# Changing a minibinder against a UPF0102 protein

The target is the bacterial UPF0102 protein SAMN02745221_01812.

Target sequence: MKRELGRWGEKIASDYLMQKGYKILARNYYTRYGEIDIICQRDGILVLVEVKTRQNLHYGEPEEAVTTRKISHIRKAAAVYLNQTDVFYKEIRFDVISILLEEKRYEIKHIENAFY

Starting binder sequence: SDEEEEEIEELIVQLMDRLMALLRRRRRAEEEGDDEEAERIEARIRFVKRQIRHLLRELERREQ

In silico complex, binder last:
């Protein structure tokens, strides 16, 4: 149930990114250091995306921050990706896409440069 | 040893952070028309990329 929710959220995020003109380079990129949910590119900017899917987010509840440990793992996984590919890039960015599911609707929040 | 691998991994994290910062600084230098600064930053980017590659190869070698 929750795993299917996460997969659904990642598909929604991927479709959103493609609609915004991003080219999807990888989904669920696994490394020994962790997973990068989406790797995509637009205008020479390589973007590594963490997708968060939530239900029942009450009014005023803060967006859960990406932890320092998670940031470290994403950086190591990014290094692995860059070493294994010849993708052209002039800049690298980390984003968060938060998807809030409410009954029959969802809202997308795309946070660019969510962490450095 | 495990301690040495952990040190290499921490260096990779630090170098990735530096790479991302250098890429942003290069873009800023280019926007400002400071070609000499952009070229200096480009050289530093190449060096950091080489360092990351070497450290990843070191980790792979230790697994064999």
């Amino acid at each position: 149930m929750k795993r299917e929710l996460g997969r659904w959220g990642e598909k929604i995020a991927s479709d959103y990114l493609m609609q915004k003109g991003y080219k999807i380079l990888a989904r669920n990129y696994y490394t020994r250091y962790g997973e990068i949910d989406i790797i995509c590119q637009r205008d020479g900017i390589l973007v590594l995306v963490e997708v968060k899917t939530r239900q029942n987010l009450h009014y005023g509840e803060p967006e859960e921050a990406v932890t320092t440990r998670k940031i470290s793992h994403i950086r190591k996984a990014a290094a692995v990706y860059l070493n294994q590919t010849d993708v052209f890039y002039k800049e690298i960015r980390f984003d968060v896409i938060s998807i809030l599911l409410e009954e029959k609707r969802y809202e997308i929040k795309h946070i660019e440069n969510a962490f450095y | 040893s495990d301690e040495e691998e952990e040190e290499i991994e921490e260096l990779i994290v630090q170098l990735m952070d530096r790479l991302m910062a250098l890429l942003r600084r290069r873009r800023r230098a280019e926007e400002e028309g400071d070609d000499e600064e952009a070229e200096r930053i480009e050289a530093r980017i190449r060096f950091v990329k080489r360092q990351i590659r070497h450290l990843l190869r070191e980790l792979e070698r230790r697994e064999q």

Every structure and outcome here is computed, not measured in an assay.

## Step 1

Binder E9 lies against target Y33 and forms a salt bridge with target K76, while binder I12 grazes target A79 and binder V13 meets K76. Does E9L+I12K+V13A send predicted binding up, down, or leave it flat?

Far down, so the starting design remains the parent sequence. No reliable bound arrangement emerges, leaving no contacts to show which change is responsible.

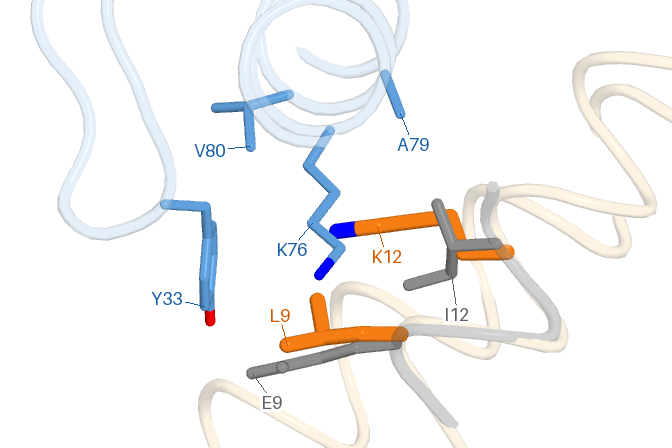
E9L and I12K near target Y33, K76 and A79, with old side chains gray, new ones orange and target residues blue. Only one of the repeated predictions is pictured each time, with dashes for its possible hydrogen bonds; some don't hold up in repeat predictions, and the text doesn't count them.

## Step 2

Binder M16 rests on A78, A79 and L82 of a target helix. What happens to predicted affinity when M16R is introduced?

It falls sharply, and the change is dropped. The binder can no longer be placed with confidence, probably because this nonpolar patch cannot compensate for burying arginine's charge.

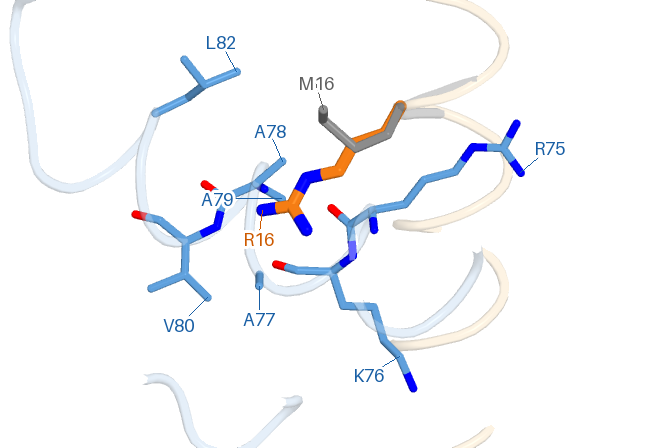
M16R laid onto the parent's pose, near target A78, A79 and L82.

## Step 3

Binder E9 contacts target Y33 and K76, and binder R27 forms a salt bridge with target E91. How does E9D+R27T rate for predicted binding?

Beneficial, most likely, and it becomes the parent sequence. D9 keeps the K76 salt bridge and adds a hydrogen bond to Y33, while T27 hydrogen-bonds to E91. Binder L23 gains target K90, and binder R24 loosens from E91. Shorter polar side chains may fit better, though neither change can be credited alone.

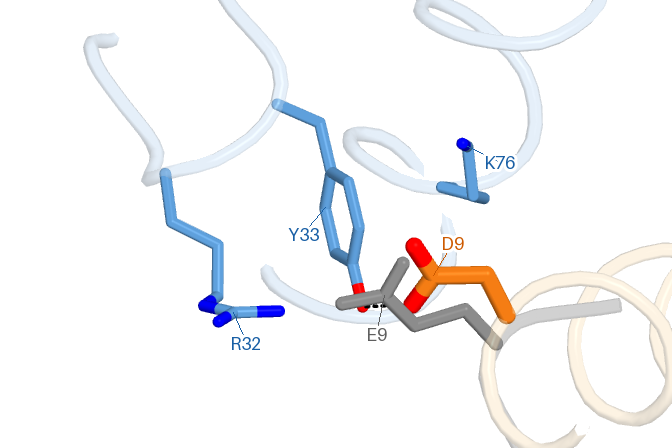
E9D beside target R32, Y33 and K76.

## Step 4

R53, on the binder's second helix, brushes target N83. Is modelled binding up, down, or flat with R53K?

Flat, so the parent sequence stays. Lysine settles more fully against N83, but exchanging one long, positive side chain for another seems to matter little here.

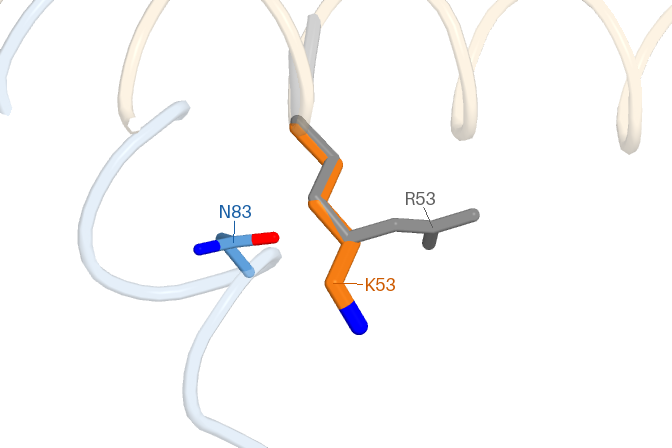
R53K beside target N83.

## Step 5

R25, on the binder's first helix, has no lasting contact with the target. What does R25E do to expected affinity?

Affinity is predicted to hold steady, and the change is not kept. Glutamate finds no partner either, which probably explains why the charge reversal is tolerated.

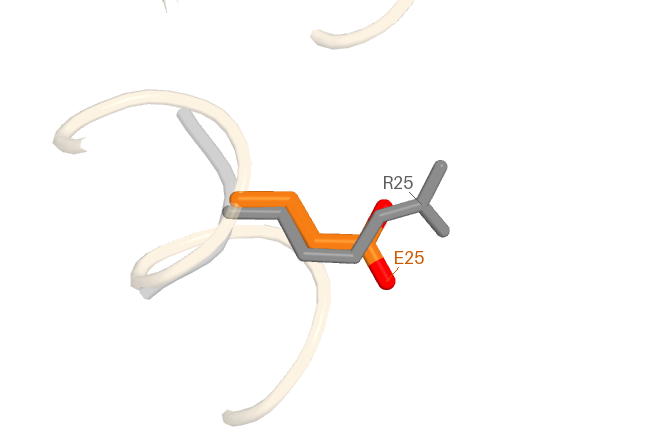
R25E, with no target residue close enough to draw.

## Step 6

R57, on the binder's second helix, also lacks a consistent target partner. How does R57E rate for computed binding?

Neutral, most likely, leaving the parent sequence in place. E57 does not engage the target, suggesting that charge matters little at this position.

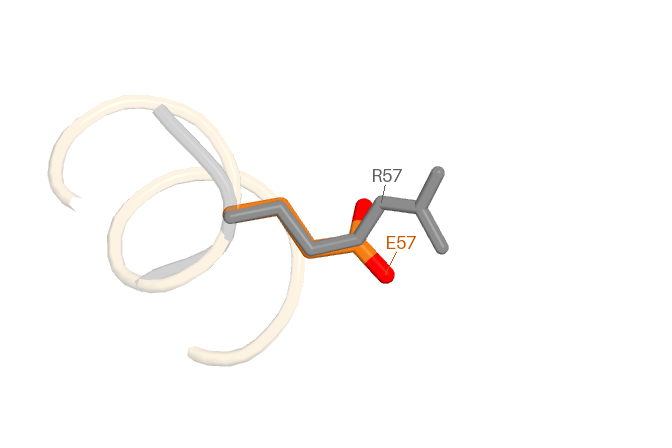
R57E, with no target residue within drawing range.

## Step 7

Binder R24 lightly touches target E91 and Y116, while binder I52 and R53 skim target A79 and N83, respectively. Is predicted binding up, down, or flat with R24Y+I52Y+R53N?

Down by a wide margin, and the variant is discarded. Y24 has no stable contact, Y52 and N53 both lean on N83, and binder M16 loses target A78. The bulky Y52 may disturb nearby packing, but its effect is not isolated.

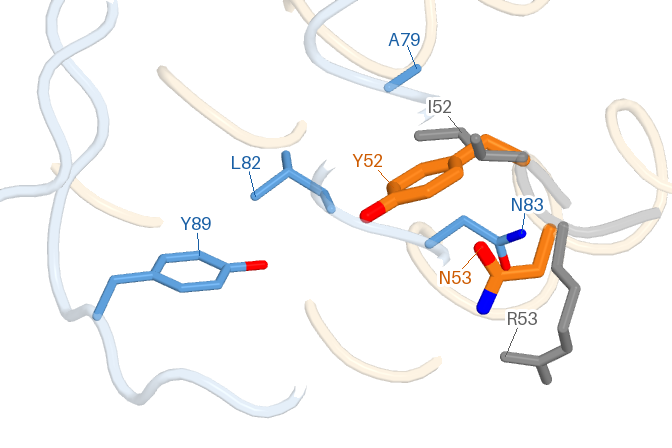
I52Y and R53N near target A79, L82, N83 and Y89.

## Step 8

Binder L23 nestles against target Y89, K90, E91 and I92. Target R32 touches binder L59 and forms a salt bridge with binder E63. What happens to modelled affinity with L23I+L59Y+E63Y?

It falls steeply, so the parent sequence stands. I23 keeps only E91 and I92, Y59 hydrogen-bonds to R32, and Y63 hardly reaches it. Binder T27 leaves E91 and takes over binder R26's hydrogen bond to the K90 backbone. Isoleucine, branching closer to the backbone, may fit poorly, although the tyrosines could share the blame.

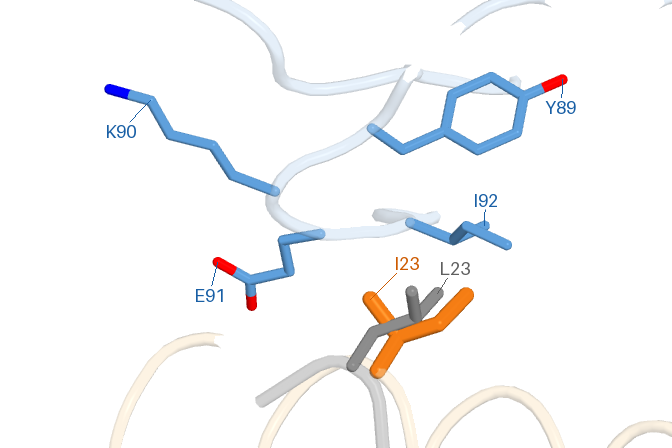
L23I against target Y89, K90, E91 and I92.

## Step 9

Binder D9 has a hydrogen bond to target Y33 and a salt bridge to target K76, and binder M16 covers target A78, A79 and L82. How does D9L+M16I rate for predicted binding?

Neutral, most likely, and neither change is retained here. L9 lies against Y33 and K76, I16 meets target R75 and A79, and binder L59 and E63 pick up Y33. Nonpolar packing apparently can replace the polar bonds at position 9, while isoleucine keeps position 16 hydrophobic.

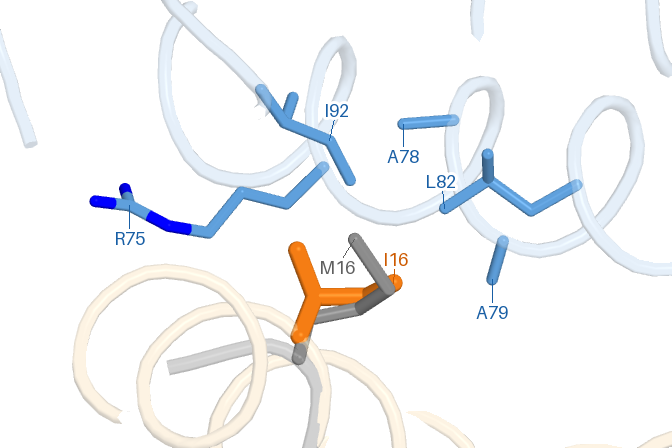
M16I near target R75, A78, A79 and L82.

## Step 10

D17, in the binder's first helix, forms a salt bridge with target R75. Does D17P move computed binding up, down, or leave it flat?

Up, giving a new parent sequence. P17 still rests on R75, which now also touches binder M16 and makes a backbone hydrogen bond with binder V13. Binder M20 gains target Y116, while D9 and M16 of the binder lose target Y33 and A78, respectively. Proline usually strains a helix, but it lacks an amide hydrogen and may free the V13 carbonyl, one turn back, to accept a bond from R75.

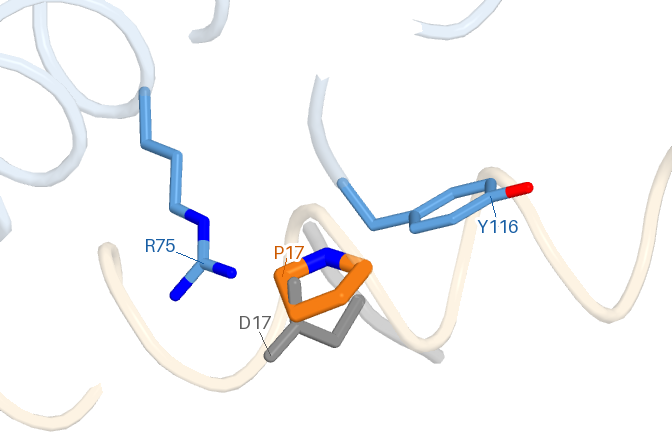
D17P beside target R75 and Y116.

## Step 11

Near the binder's C-terminus, E63 forms a salt bridge with target R32. What happens to predicted affinity when E63A is introduced?

It holds steady, and the parent sequence keeps E63. Alanine scarcely reaches R32, so the bridge seems dispensable, perhaps because water competes for charges at the interface's edge.

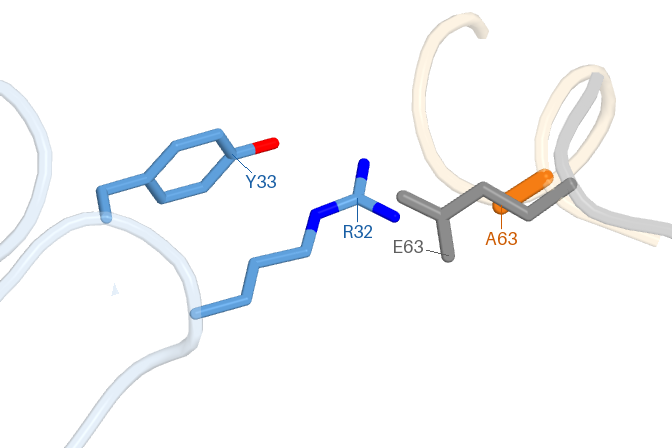
E63A near target R32 and Y33.

## Step 12

Binder V13 touches target S72 and K76 and has a backbone hydrogen bond with target R75. Binder L23 spans target Y89 through I92, and binder R53 meets target N83. How does V13M+L23Q+R53K rate for modelled binding?

Very harmful, most likely, so it is set aside. M13 contacts S72, R75 and K76 without the hydrogen bond, Q23 loses Y89, and K53 only grazes N83. Since R53K alone is neutral in step 4, suspicion falls on the larger M13 or the polar Q23.

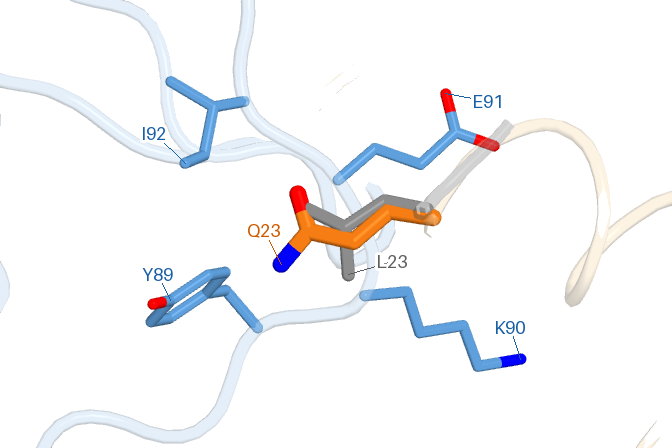
L23Q beside target Y89, K90, E91 and I92.

## Step 13

Binder L23 sits along target Y89 through I92, and binder L56 against target A79, V80 and N83. Is expected binding up, down, or flat with L23F+L56K?

Far down, and the parent sequence is unchanged. F23 keeps the same partners, but K56 leaves A79 and V80, bonding instead to target D86 and the backbone of target L82 and T85. The binder shifts, and its D9 trades target K76 for R32 and N83. A charge at a nonpolar site plausibly drives the shift, though phenylalanine's bulk may contribute.

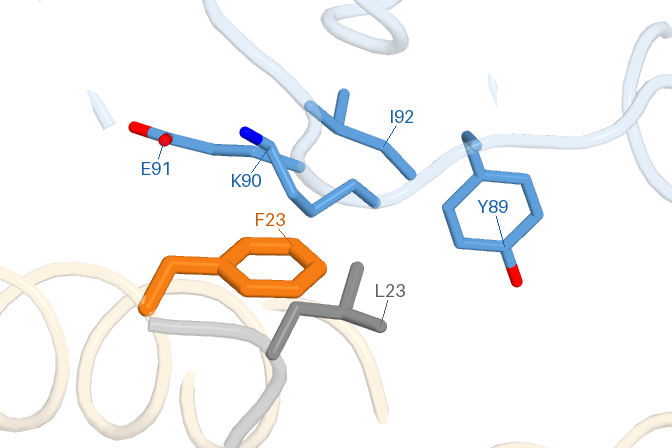
L23F against target Y89, K90, E91 and I92.

## Step 14

Binder E4 has no regular target contact, binder D9 forms a salt bridge with target K76, and binder R53 rests on target N83. What does E4I+D9L+R53K do to predicted affinity?

It rises, and this variant becomes the parent sequence. L9 covers both target Y33 and K76, and binder E63 gains a hydrogen bond to Y33. I4 remains uninvolved, and K53 just brushes N83. Leucine against the aromatic ring and K76's hydrocarbon stem is a plausible cause, but D9L is never tested alone, and with M16I it is neutral.

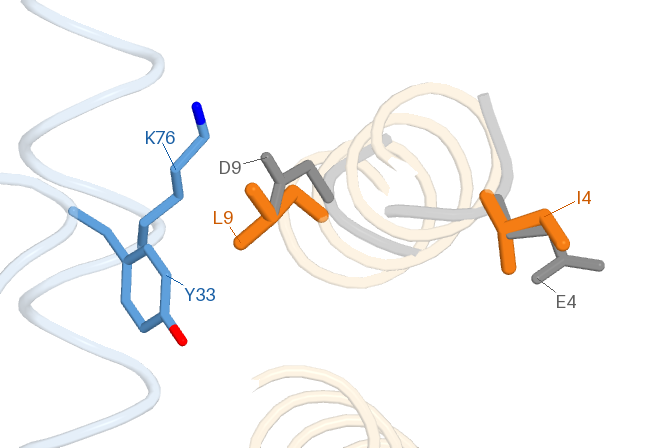
D9L and E4I, shown with target Y33 and K76.

## Step 15

Binder H54 and L55 make no persistent target contacts, while binder E63 bonds to target R32 and Y33. How does H54E+L55D+E63A rate for computed binding?

Neutral, most likely, so it is not adopted. E54 and D55 stay out of the interface, and A63 only skims R32. Even with the added Y33 bond, E63 appears to contribute little.

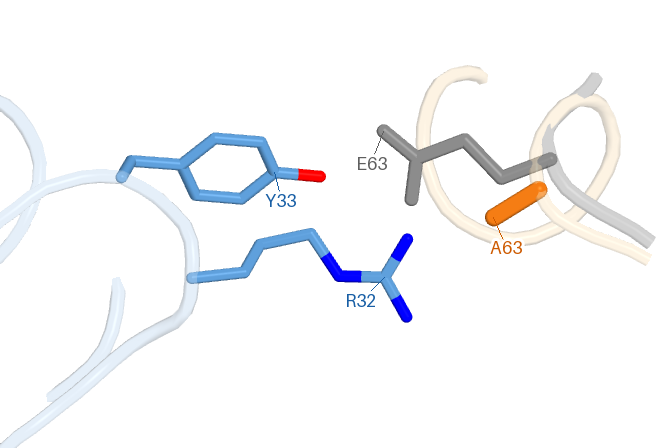
E63A beside target R32 and Y33.

## Step 16

Binder M20 lies on target I92, F94 and Y116, and binder E63 engages target R32 and Y33. Is predicted binding up, down, or flat with M20T+E63A?

Flat, and the parent sequence carries on. T20 makes only faint contact with I92 and F94, as does A63 with R32, and binder V13 loses its bond with target R75. New contacts may compensate: binder L19 reaches I92, and binder R24 hydrogen-bonds to target N113.

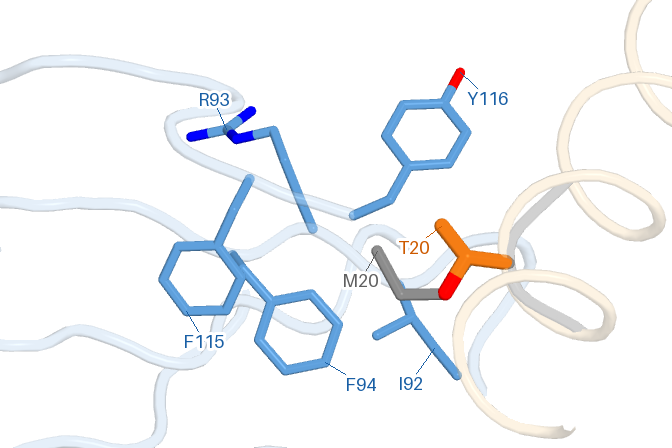
M20T near target I92, F94 and Y116.

## Step 17

Binder V13 contacts target S72, R75 and K76. Binder R26 hydrogen-bonds to the target's K90 backbone, and binder T27 to target E91. What happens to modelled affinity with V13F+R26M+T27S?

It drops heavily, and the variant is rejected. No dependable complex is predicted. Phenylalanine may crowd the target helix, and methionine cannot replace arginine's hydrogen bond, but these effects cannot be separated.

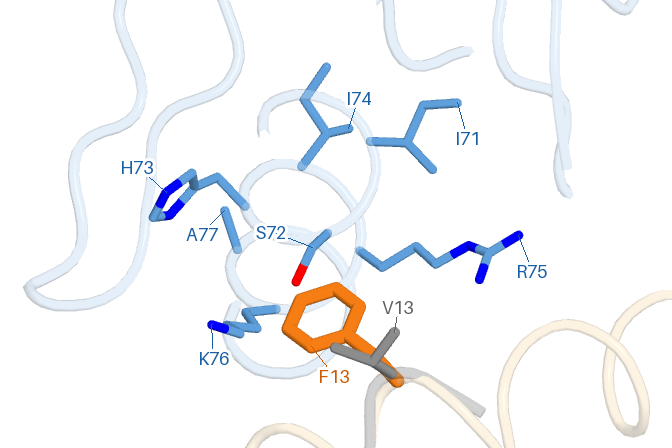
V13F overlaid on the parent's pose, near target S72, R75 and K76.

## Step 18

Binder L23 lines target Y89 through I92, and binder L59 leans on target Y33. How does L23D+L59W rate for predicted binding?

Severely harmful, most likely, so the parent sequence remains. The binder's placement becomes uncertain. Aspartate would remove hydrophobic packing and bring a negative charge near target E91, though the large tryptophan may also interfere.

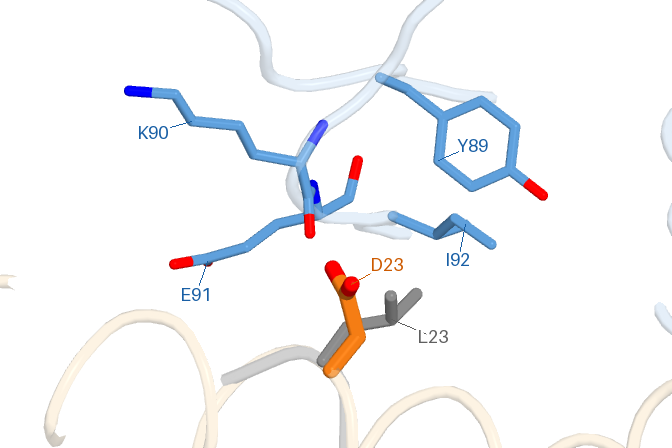
L23D laid onto the parent's pose, beside target Y89, K90, E91 and I92.

## Step 19

Binder M16 now fits against target R75, A79 and L82. Is computed binding up, down, or flat with M16D?

Far down, and the change is discarded. No convincing bound structure emerges, even with R75 nearby as a possible charge partner. Together with M16R, this suggests that the site tolerates neither charge.

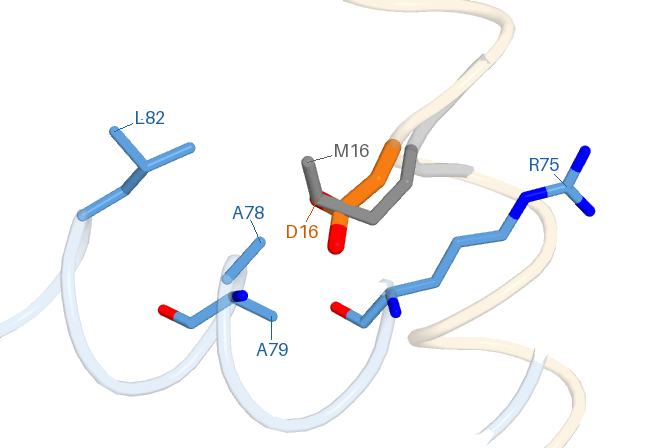
M16D overlaid on the parent's pose, near target R75, A79 and L82.

## What the predictions favor

The best design comes from step 14 and carries E4I+E9L+D17P+R27T+R53K relative to the start. Its modelled interface is confident, and its predicted binding is far better than the starting design's.

Final binder sequence: SDEIEEEILELIVQLMPRLMALLRRRTRAEEEGDDEEAERIEARIRFVKRQIKHLLRELERREQ

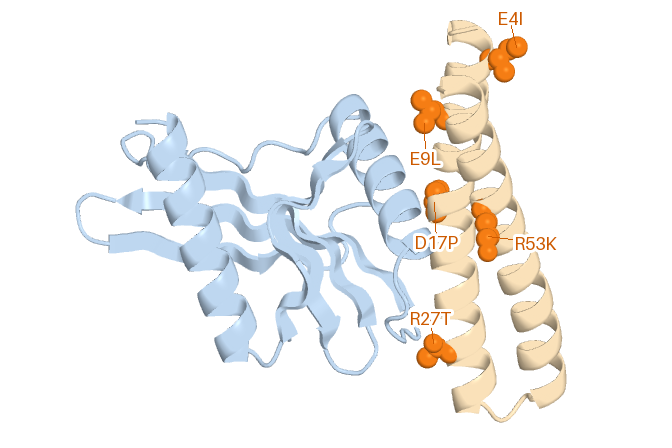
The final complex, with the target pale blue, the binder pale orange and side chains that differ from the start as orange spheres.

The predictions favor a largely hydrophobic binder face: L9 on target Y33 and K76, a compact V13 by target S72 and K76, a nonpolar residue at 16 over target A79 and L82, L23 along target Y89 through I92, and L56 on target V80 and N83. Proline at binder position 17, beside target R75, is the only change that improves predicted binding on its own. Binder R26 and T27 supply hydrogen bonds to target K90 and E91.

Binder position 9 also accepts acidic residues, and positions 20, 25, 54, 55, 57 and 63 tolerate the changes tried. The clearest thing to avoid is charge at position 16. Replacing the binder's V13 or L23, or putting lysine at 56, also accompanies large predicted losses, although always alongside other changes.